Mutating a nanobody against an HTH deoR-type domain-containing protein

The target is an HTH deoR-type domain-containing protein: MGVLKIESDSLKHLTSLIEKLVSQKDERRIGRAEFAHLLNIEPETLDRKIRDGLITRPFKDGRKSYWFSSYVQTIVKDTTNSANIATE

The starting nanobody, numbered sequentially like the target, is: QVQLVESGGSLVQPGGSLRLSCAASGRAAAHYTMGWFRQAPGKEREFVAAINGNGDNTNYADSAKGRFTLSRDNTKNTVYLQMNSLKPDDTAVYYCAASALFRSGWRVETAYYWGQGTQVTVSS

Modelled complex:
């Protein structure tokens, strides 16, 4: 059915847009103290890892620094699997 | 999740110019160091250039210095590799890559995400 096929293509497009919006909705902003806590390190150690290039510099919203939560989760996951980061 | 899509690979004459683009998905993509590797036939994939998430620091392989410029537009989550003065030795598949690491030490094994590659051919 040509009409059914057209509706299916429209539904796939709409589904893709919804998935993109849901993905963006799931991001939250993680501050310095919370990031350090999730890594089980002192904030001063987090600062050193940023300075050393092991963790990206944060974004700013006014005076507040933050990272998006998906990046934070990637670093938390990688730290549990990477001896190189842990030796610092 | 970050997905990377390259574009801009083409056939160009020696001395010509070409601009590669790499579009990254997701708002968190702007946190990642992004850059380019290349692989010529029969050779290992080698580092070309990288730019940190903020866009204020770049690192170039010796073979790229002075000829290639990497820039970043975080409003579009896209990095651009402007390649000038192209030589036959620049012929390769160019891969976009993303990593949490910023400093020197970018290697194939430290990249978290890869694009599909785009072919650049420099031939007279």
């Amino acid at each position: 059915m040509g009409v059914l096929k057209i509706e299916s293509d429209s539904l796939k497009h709409l589904t893709s847009l919804i998935e993109k919006l849901v993905s963006q909705k799931d991001e939250r902003r993680i501050g310095r103290a919370e990031f350090a806590h999730l890594l089980n390190i002192e904030p001063e150690t987090l600062d050193r890892k940023i300075r050393d290039g092991l963790i990206t510099r944060p974004f700013k919203d006014g005076r507040k620094s933050y990272w998006f939560s998906s990046y934070v989760q990637t670093i938390v996951k990688d730290t549990t699997n990477s001896a190189n980061i842990a030796t610092e | 999740q970050v997905q990377l899509v390259e574009s801009g690979g083409s056939l160009v004459q020696p001395g010509g110019s070409l601009r590669l683009s790499c579009a990254a998905s997701g708002r968190a993509a702007a946190h990642y160091t992004m850059g380019w590797f290349r692989q010529a036939p029969g050779k290992e994939r080698e580092f070309v250039a990288a730019i940190n998430g903020n866009g204020d620091n770049t690192n170039y392989a010796d073979s790229a210095k002075g000829r290639f410029t990497l820039s970043r537009d975080n409003t579009k989550n896209t990095v651009y590799l402007q390649m000038n003065s192209l030589k036959p030795d620049d012929t390769a598949v160019y891969y976009c890559a993303a990593s949490a690491l910023f400093r020197s030490g970018w290697r194939v094994e430290t990249a978290y995400y890869w694009g599909q590659g785009t072919q650049v051919t420099v031939s007279s």

All structures and binding effects here are inferred by computation, not observed in experiments.

What do Tyr32Phe and Tyr112Asp do to the starting design? Binder Tyr32, in CDR1, rests on target Tyr71 and hydrogen-bonds to Thr74. Binder Tyr112, in CDR3, touches target Thr74 and hydrogen-bonds to Asp78.

Prediction: The pair is computed to be favorable, and this variant becomes the current lead. Phe32 packs against target Tyr71 and Thr74, while binder Leu101 shifts from target Leu54 to Ile75. Better nonpolar packing may outweigh placing Asp112 near the target's similarly charged Asp78.

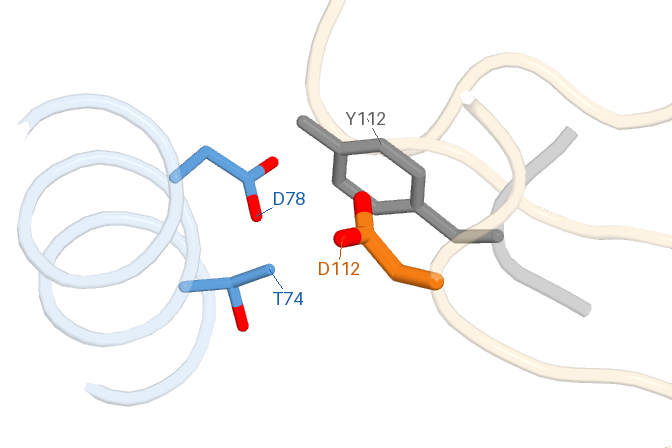
Tyr112Asp beside target Thr74 and Asp78, with the old side chain gray, the new one orange and target residues blue. Each close-up shows one of several predicted models, with close polar atoms joined by dashes; a bond that most other predictions lack is treated as absent in the text.

How does the lead take Phe32Ile with Tyr113Lys? Phe32 lies against target Tyr71 and Thr74, while Tyr113, in CDR3, only grazes Thr74.

Prediction: These mutations are predicted to destabilize the complex greatly. No reliable binding pose emerges, perhaps because branched isoleucine cannot reproduce a flat ring's packing.

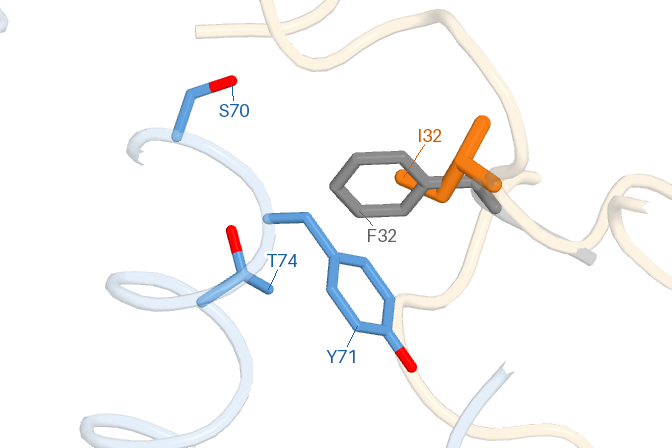
Phe32Ile, overlaid on the lead's pose, near target Tyr71 and Thr74.

What about His31Pro? This CDR1 histidine nestles among target Thr56, Phe59, Trp67, Phe68 and Tyr71. It hydrogen-bonds to the backbone of Phe68, and its own backbone bonds to Thr56.

Prediction: Proline is computed to be strongly unfavorable, leaving the binder without a clear placement. It lacks a backbone NH and restricts loop shape, so it probably disrupts both bonding and packing.

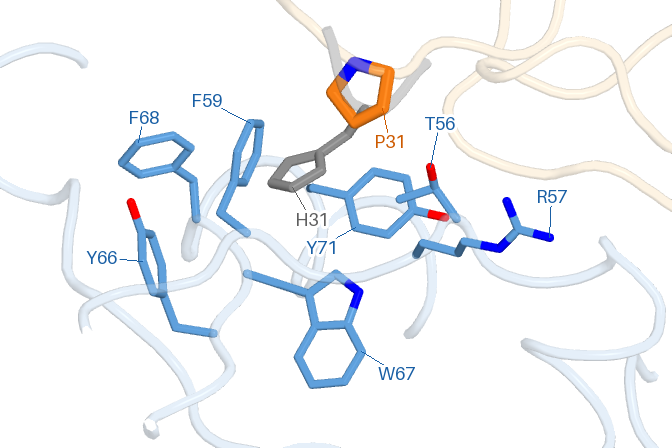
His31Pro among target Thr56, Phe59, Trp67, Phe68 and Tyr71.

What happens with Leu101Arg in CDR3, where the leucine touches target Ile75 and Ile85?

Prediction: The mutation is computed to be unfavorable, and the pose becomes uncertain. A charged group is likely a poor match for these hydrophobic neighbors.

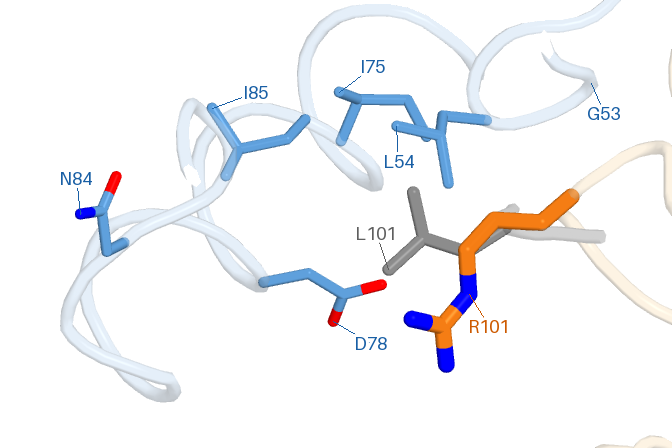
Leu101Arg near target Leu54, Ile75, Asp78 and Ile85.

How do Phe32Val and Tyr113Ser fare? They replace the ring lying on target Tyr71 and Thr74 and the one brushing Thr74.

Prediction: A large destabilization is predicted, with no dependable pose. Valine may be too short to cover Tyr71, though the loss of binder Tyr113 could also matter.

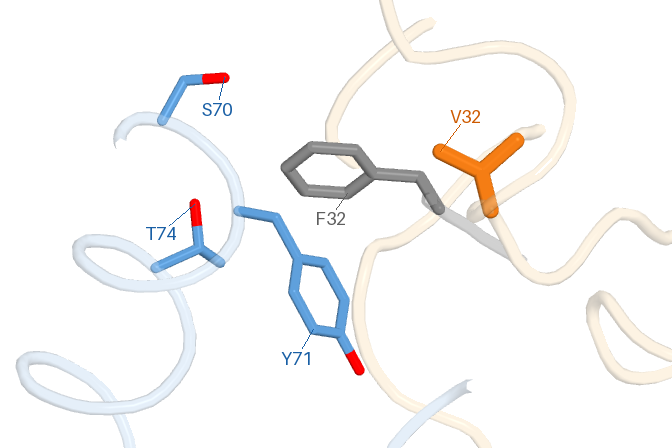
Phe32Val beside target Ser70, Tyr71 and Thr74.

What follows from Asn57Arg and Phe102Gln? Binder Asn57, in CDR2, has no lasting target contact, and Phe102, in CDR3, only skims target Gly53 and Leu54.

Prediction: This variant is predicted to stabilize the complex greatly and becomes the current lead. Gln102 settles along target Gly53, Leu54, Ile55 and Thr56, forming a backbone-to-backbone hydrogen bond with Leu54, which binder Leu101 also touches again. The binder's new Arg57 finds no steady partner. Flexible glutamine may let the two backbones approach, although neither mutation is tested alone.

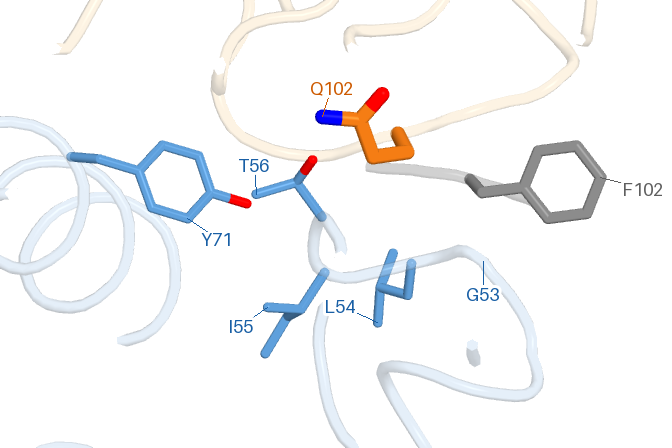
Phe102Gln alongside target Gly53, Leu54, Ile55 and Thr56.

What is the effect of Arg27Ser with His31Asp in CDR1? Arg27 leans on target Phe68, near the target's positive Arg29, while His31 sits among target Phe59, Trp67, Phe68 and Tyr71.

Prediction: The combination is computed to be highly unfavorable and yields no convincing pose. Burying a small, charged aspartate among aromatic rings is probably costly, and serine offers Phe68 little surface.

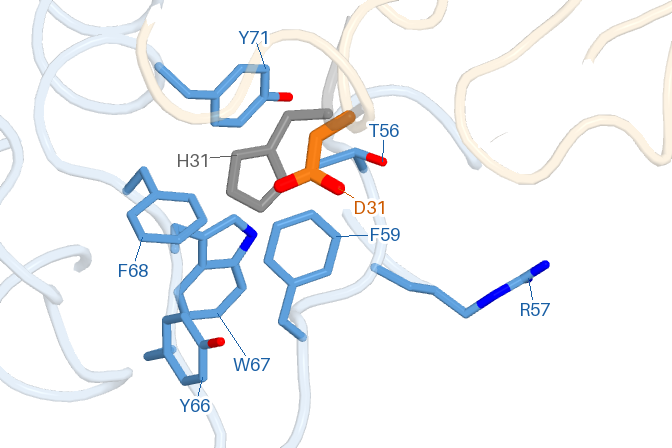
His31Asp, overlaid on the lead's pose, among target Phe59, Trp67, Phe68 and Tyr71.

What if CDR3 carries Arg103Lys and Asp112Ala? Arg103 forms a salt bridge with target Glu88, and Asp112 touches target Thr74 close to Asp78.

Prediction: Together they are predicted to destabilize the complex severely, leaving its geometry unresolved. The contacts do not readily explain this, since lysine keeps the positive charge and alanine removes a possible repulsion.

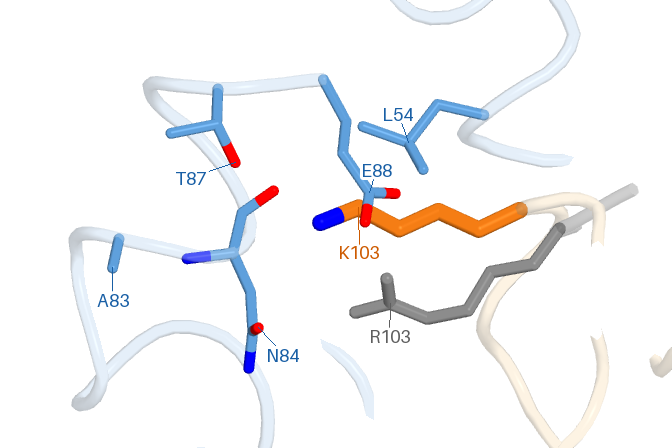
Arg103Lys, overlaid on the lead's pose, near target Leu54, Thr87 and Glu88.

How about Phe32Ala with Asn54Tyr? Phe32 covers target Tyr71 and Thr74, while Asn54, in CDR2, lightly touches target Arg57.

Prediction: The computed effect is very unfavorable, and the binder cannot be placed reliably. Alanine likely leaves a gap against the target helix, though the bulky new tyrosine could contribute.

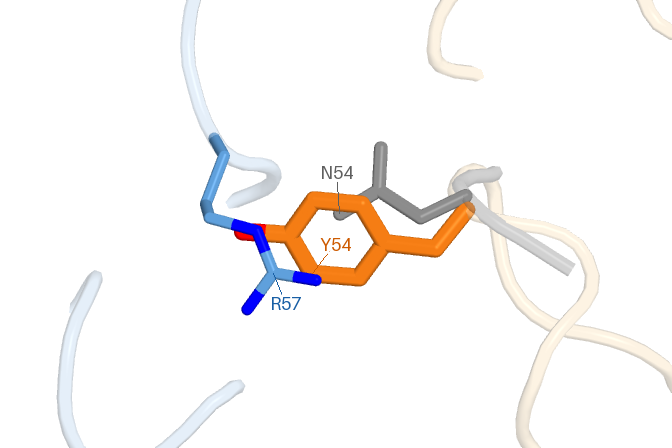
Asn54Tyr, overlaid on the lead's pose, beside target Arg57.

What comes of Gly26Ser and Leu101Met? Gly26, in CDR1, makes no consistent contact, while Leu101 meets target Leu54, Ile75 and Ile85.

Prediction: The pair is predicted to stabilize the complex and is carried forward. Ser26 hydrogen-bonds to target Glu27, Met101 lies against target Ile75 and Asp78, and binder Tyr113 settles onto target Thr74. These gains apparently outweigh losing binder Asp56's salt bridge to target Arg57 and binder Gln102's contacts with target Ile55 and Thr56.

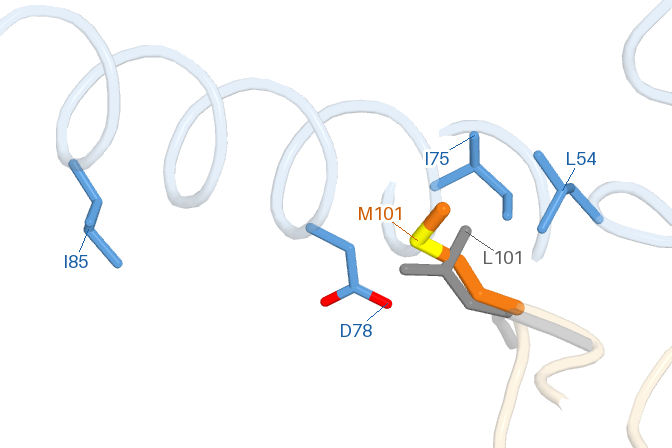
Leu101Met near target Leu54, Ile75, Asp78 and Ile85.

What does His31Phe do? The histidine occupies the target's aromatic cluster and hydrogen-bonds to the backbone of target Phe68.

Prediction: Phenylalanine is computed to be favorable and joins the current lead. It gives up that hydrogen bond but keeps the packing, adds target Pro58, and bonds through its backbone to target Thr56. The site seems to value a hydrophobic ring above histidine's polar contact.

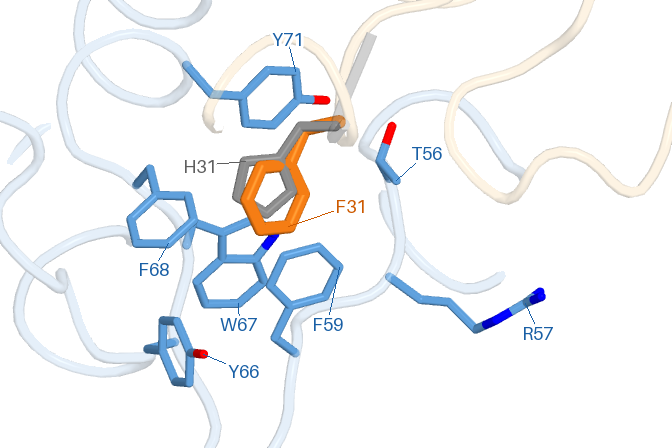
His31Phe among target Thr56, Phe59, Trp67, Phe68 and Tyr71.

Where do Phe32Trp and Asp56Ile take the design? Phe32 contacts target Tyr71 and Thr74, and in the current lead Asp56, in CDR2, again pairs with target Arg57.

Prediction: The complex is predicted to be greatly destabilized, with no trustworthy pose. Tryptophan may be too large for this spot, and isoleucine cannot form the salt bridge.

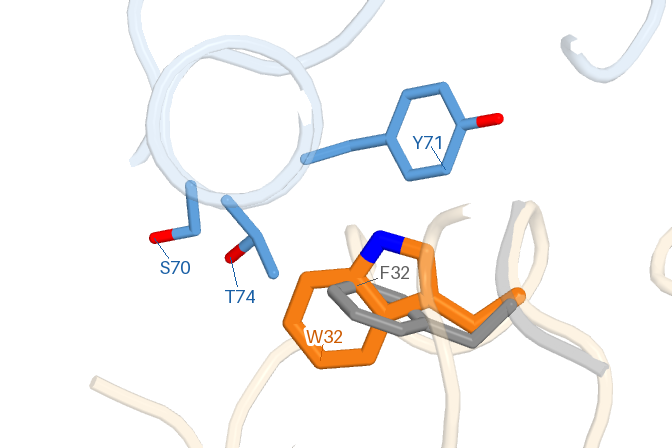
Phe32Trp, overlaid on the lead's pose, beside target Tyr71 and Thr74.

What happens when Phe31His and Phe32Tyr restore two starting residues? Phe31 fills the target's aromatic cluster, and Phe32 rests on target Tyr71 and Thr74.

Prediction: This variant is computed to be strongly unfavorable. His31 and Tyr32 regain their hydrogen bonds to target Phe68 and Thr74, but the target's Pro58 contact and its Glu27 bond to binder Ser26 disappear. The restored bonds probably fail to repay the cost of stripping water from polar groups.

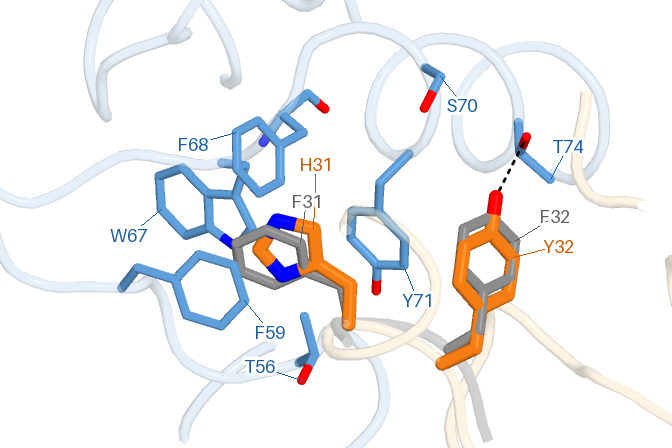
Phe31His and Phe32Tyr near target Phe59, Phe68, Tyr71 and Thr74.

How do Phe31Met and Asp56Thr compare with the lead? They replace the ring in the target's aromatic cluster and the charged partner of target Arg57.

Prediction: The computed effect is roughly neutral, so the lead stays. Met31 keeps most of the packing, though not with target Pro58, and the binder's new Thr56 has no steady contact. Binder Ala28 reaches target Phe68, and binder Gly53 gains a backbone hydrogen bond to target Thr56. Methionine seems a workable hydrophobic substitute, and the salt bridge looks dispensable here.

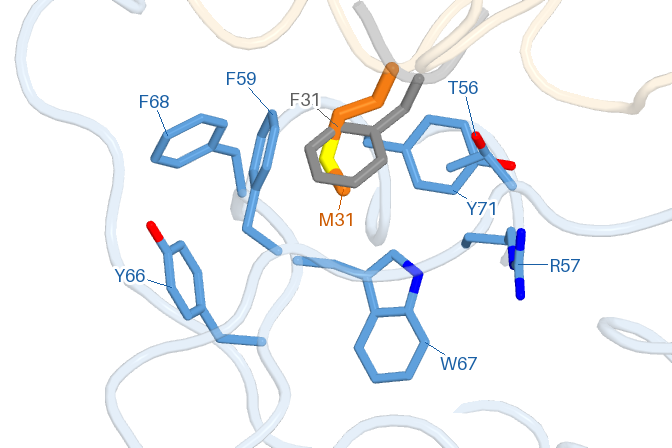
Phe31Met among target Thr56, Phe59, Trp67, Phe68 and Tyr71.

What about Arg27Ile and Ala30Met in CDR1? Arg27 lies against target Phe68, and Ala30 against target Phe59.

Prediction: These mutations are predicted to destabilize the complex sharply, and no clear pose results. Although both suit aromatic neighbors in principle, methionine may crowd Phe59, or isoleucine may lack arginine's reach.

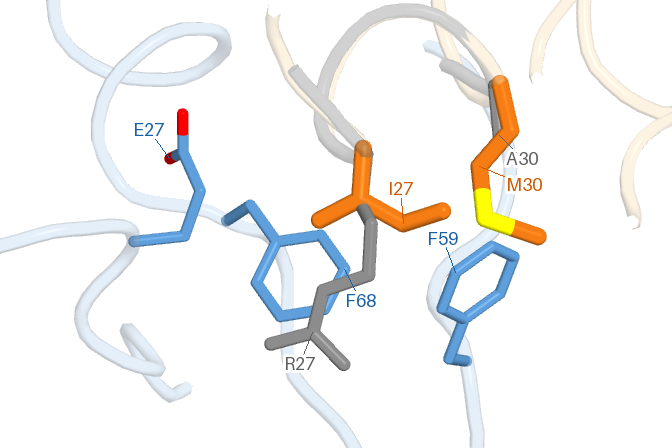
Arg27Ile and Ala30Met, overlaid on the lead's pose, near target Glu27, Phe59 and Phe68.

How does Phe31Trp fare? The phenylalanine is surrounded by target Thr56, Pro58, Phe59, Trp67, Phe68 and Tyr71.

Prediction: Tryptophan is computed to be highly unfavorable, with no well-defined placement for the binder. Its double ring probably overfills a space that accommodates histidine, phenylalanine or methionine.

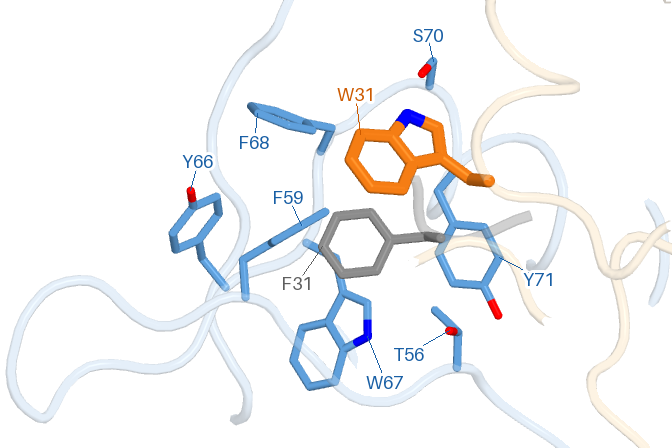
Phe31Trp among target Thr56, Phe59, Trp67, Phe68 and Tyr71.

What do Ser26Arg and Arg103Phe bring? Ser26 hydrogen-bonds to target Glu27, while Arg103 has no persistent target contact in the current lead.

Prediction: A large destabilization is predicted. Arg26 bonds to the backbone of target Gln24 instead of Glu27, and Phe103 finds no steady partner. Losing the serine's bond may matter, but both variants that replace Arg103 fare poorly, so that residue could have a role the contacts miss.

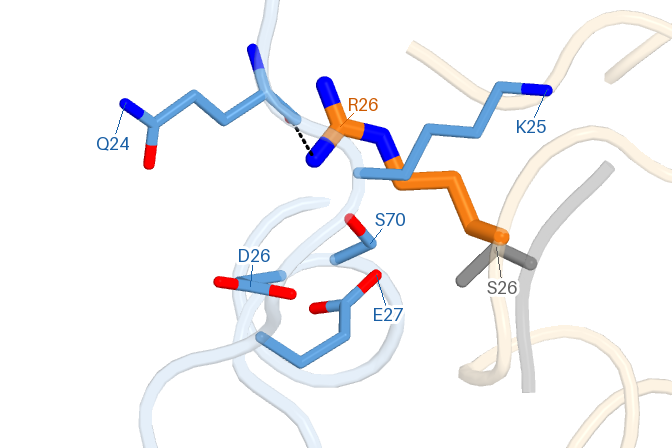
Ser26Arg near target Gln24, Lys25, Asp26 and Glu27.

The best design overall is the lead established by His31Phe, which also carries Gly26Ser, Tyr32Phe, Asn57Arg, Leu101Met, Phe102Gln and Tyr112Asp. It is computed to be far more favorable than the start, and its interface is predicted with confidence.

Its sequence is: QVQLVESGGSLVQPGGSLRLSCAASSRAAAFFTMGWFRQAPGKEREFVAAINGNGDRTNYADSAKGRFTLSRDNTKNTVYLQMNSLKPDDTAVYYCAASAMQRSGWRVETADYWGQGTQVTVSS

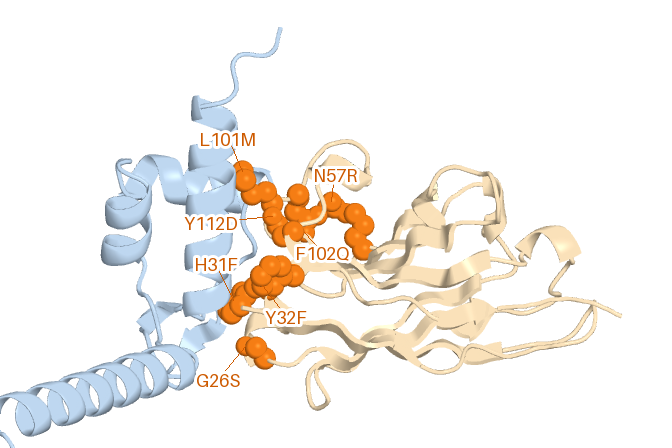
The whole final complex, with the target pale blue, the binder pale orange and side chains that differ from the start as orange spheres.

Against this target, the predictions favor hydrophobic side chains of well-matched size in CDR1. Binder position 31 fills the cluster of target Phe59, Trp67, Phe68 and Tyr71, preferring phenylalanine, with methionine a plausible alternative. Position 32 appears to prefer phenylalanine against target Tyr71 and Thr74, though it is never changed alone. In CDR3, the favored variants put an uncharged methionine or leucine at 101 against target Ile75, and glutamine at 102, where the backbone pairs with target Leu54. At the edge, binder Ser26 offers a hydrogen bond to target Glu27.

The predictions argue against proline or tryptophan at binder position 31 and arginine at 101. Less directly, paired mutations warn against aspartate at 31, against smaller, larger or more polar residues at 32, and against disturbing binder Arg27, Ala30, Arg103 or Tyr113.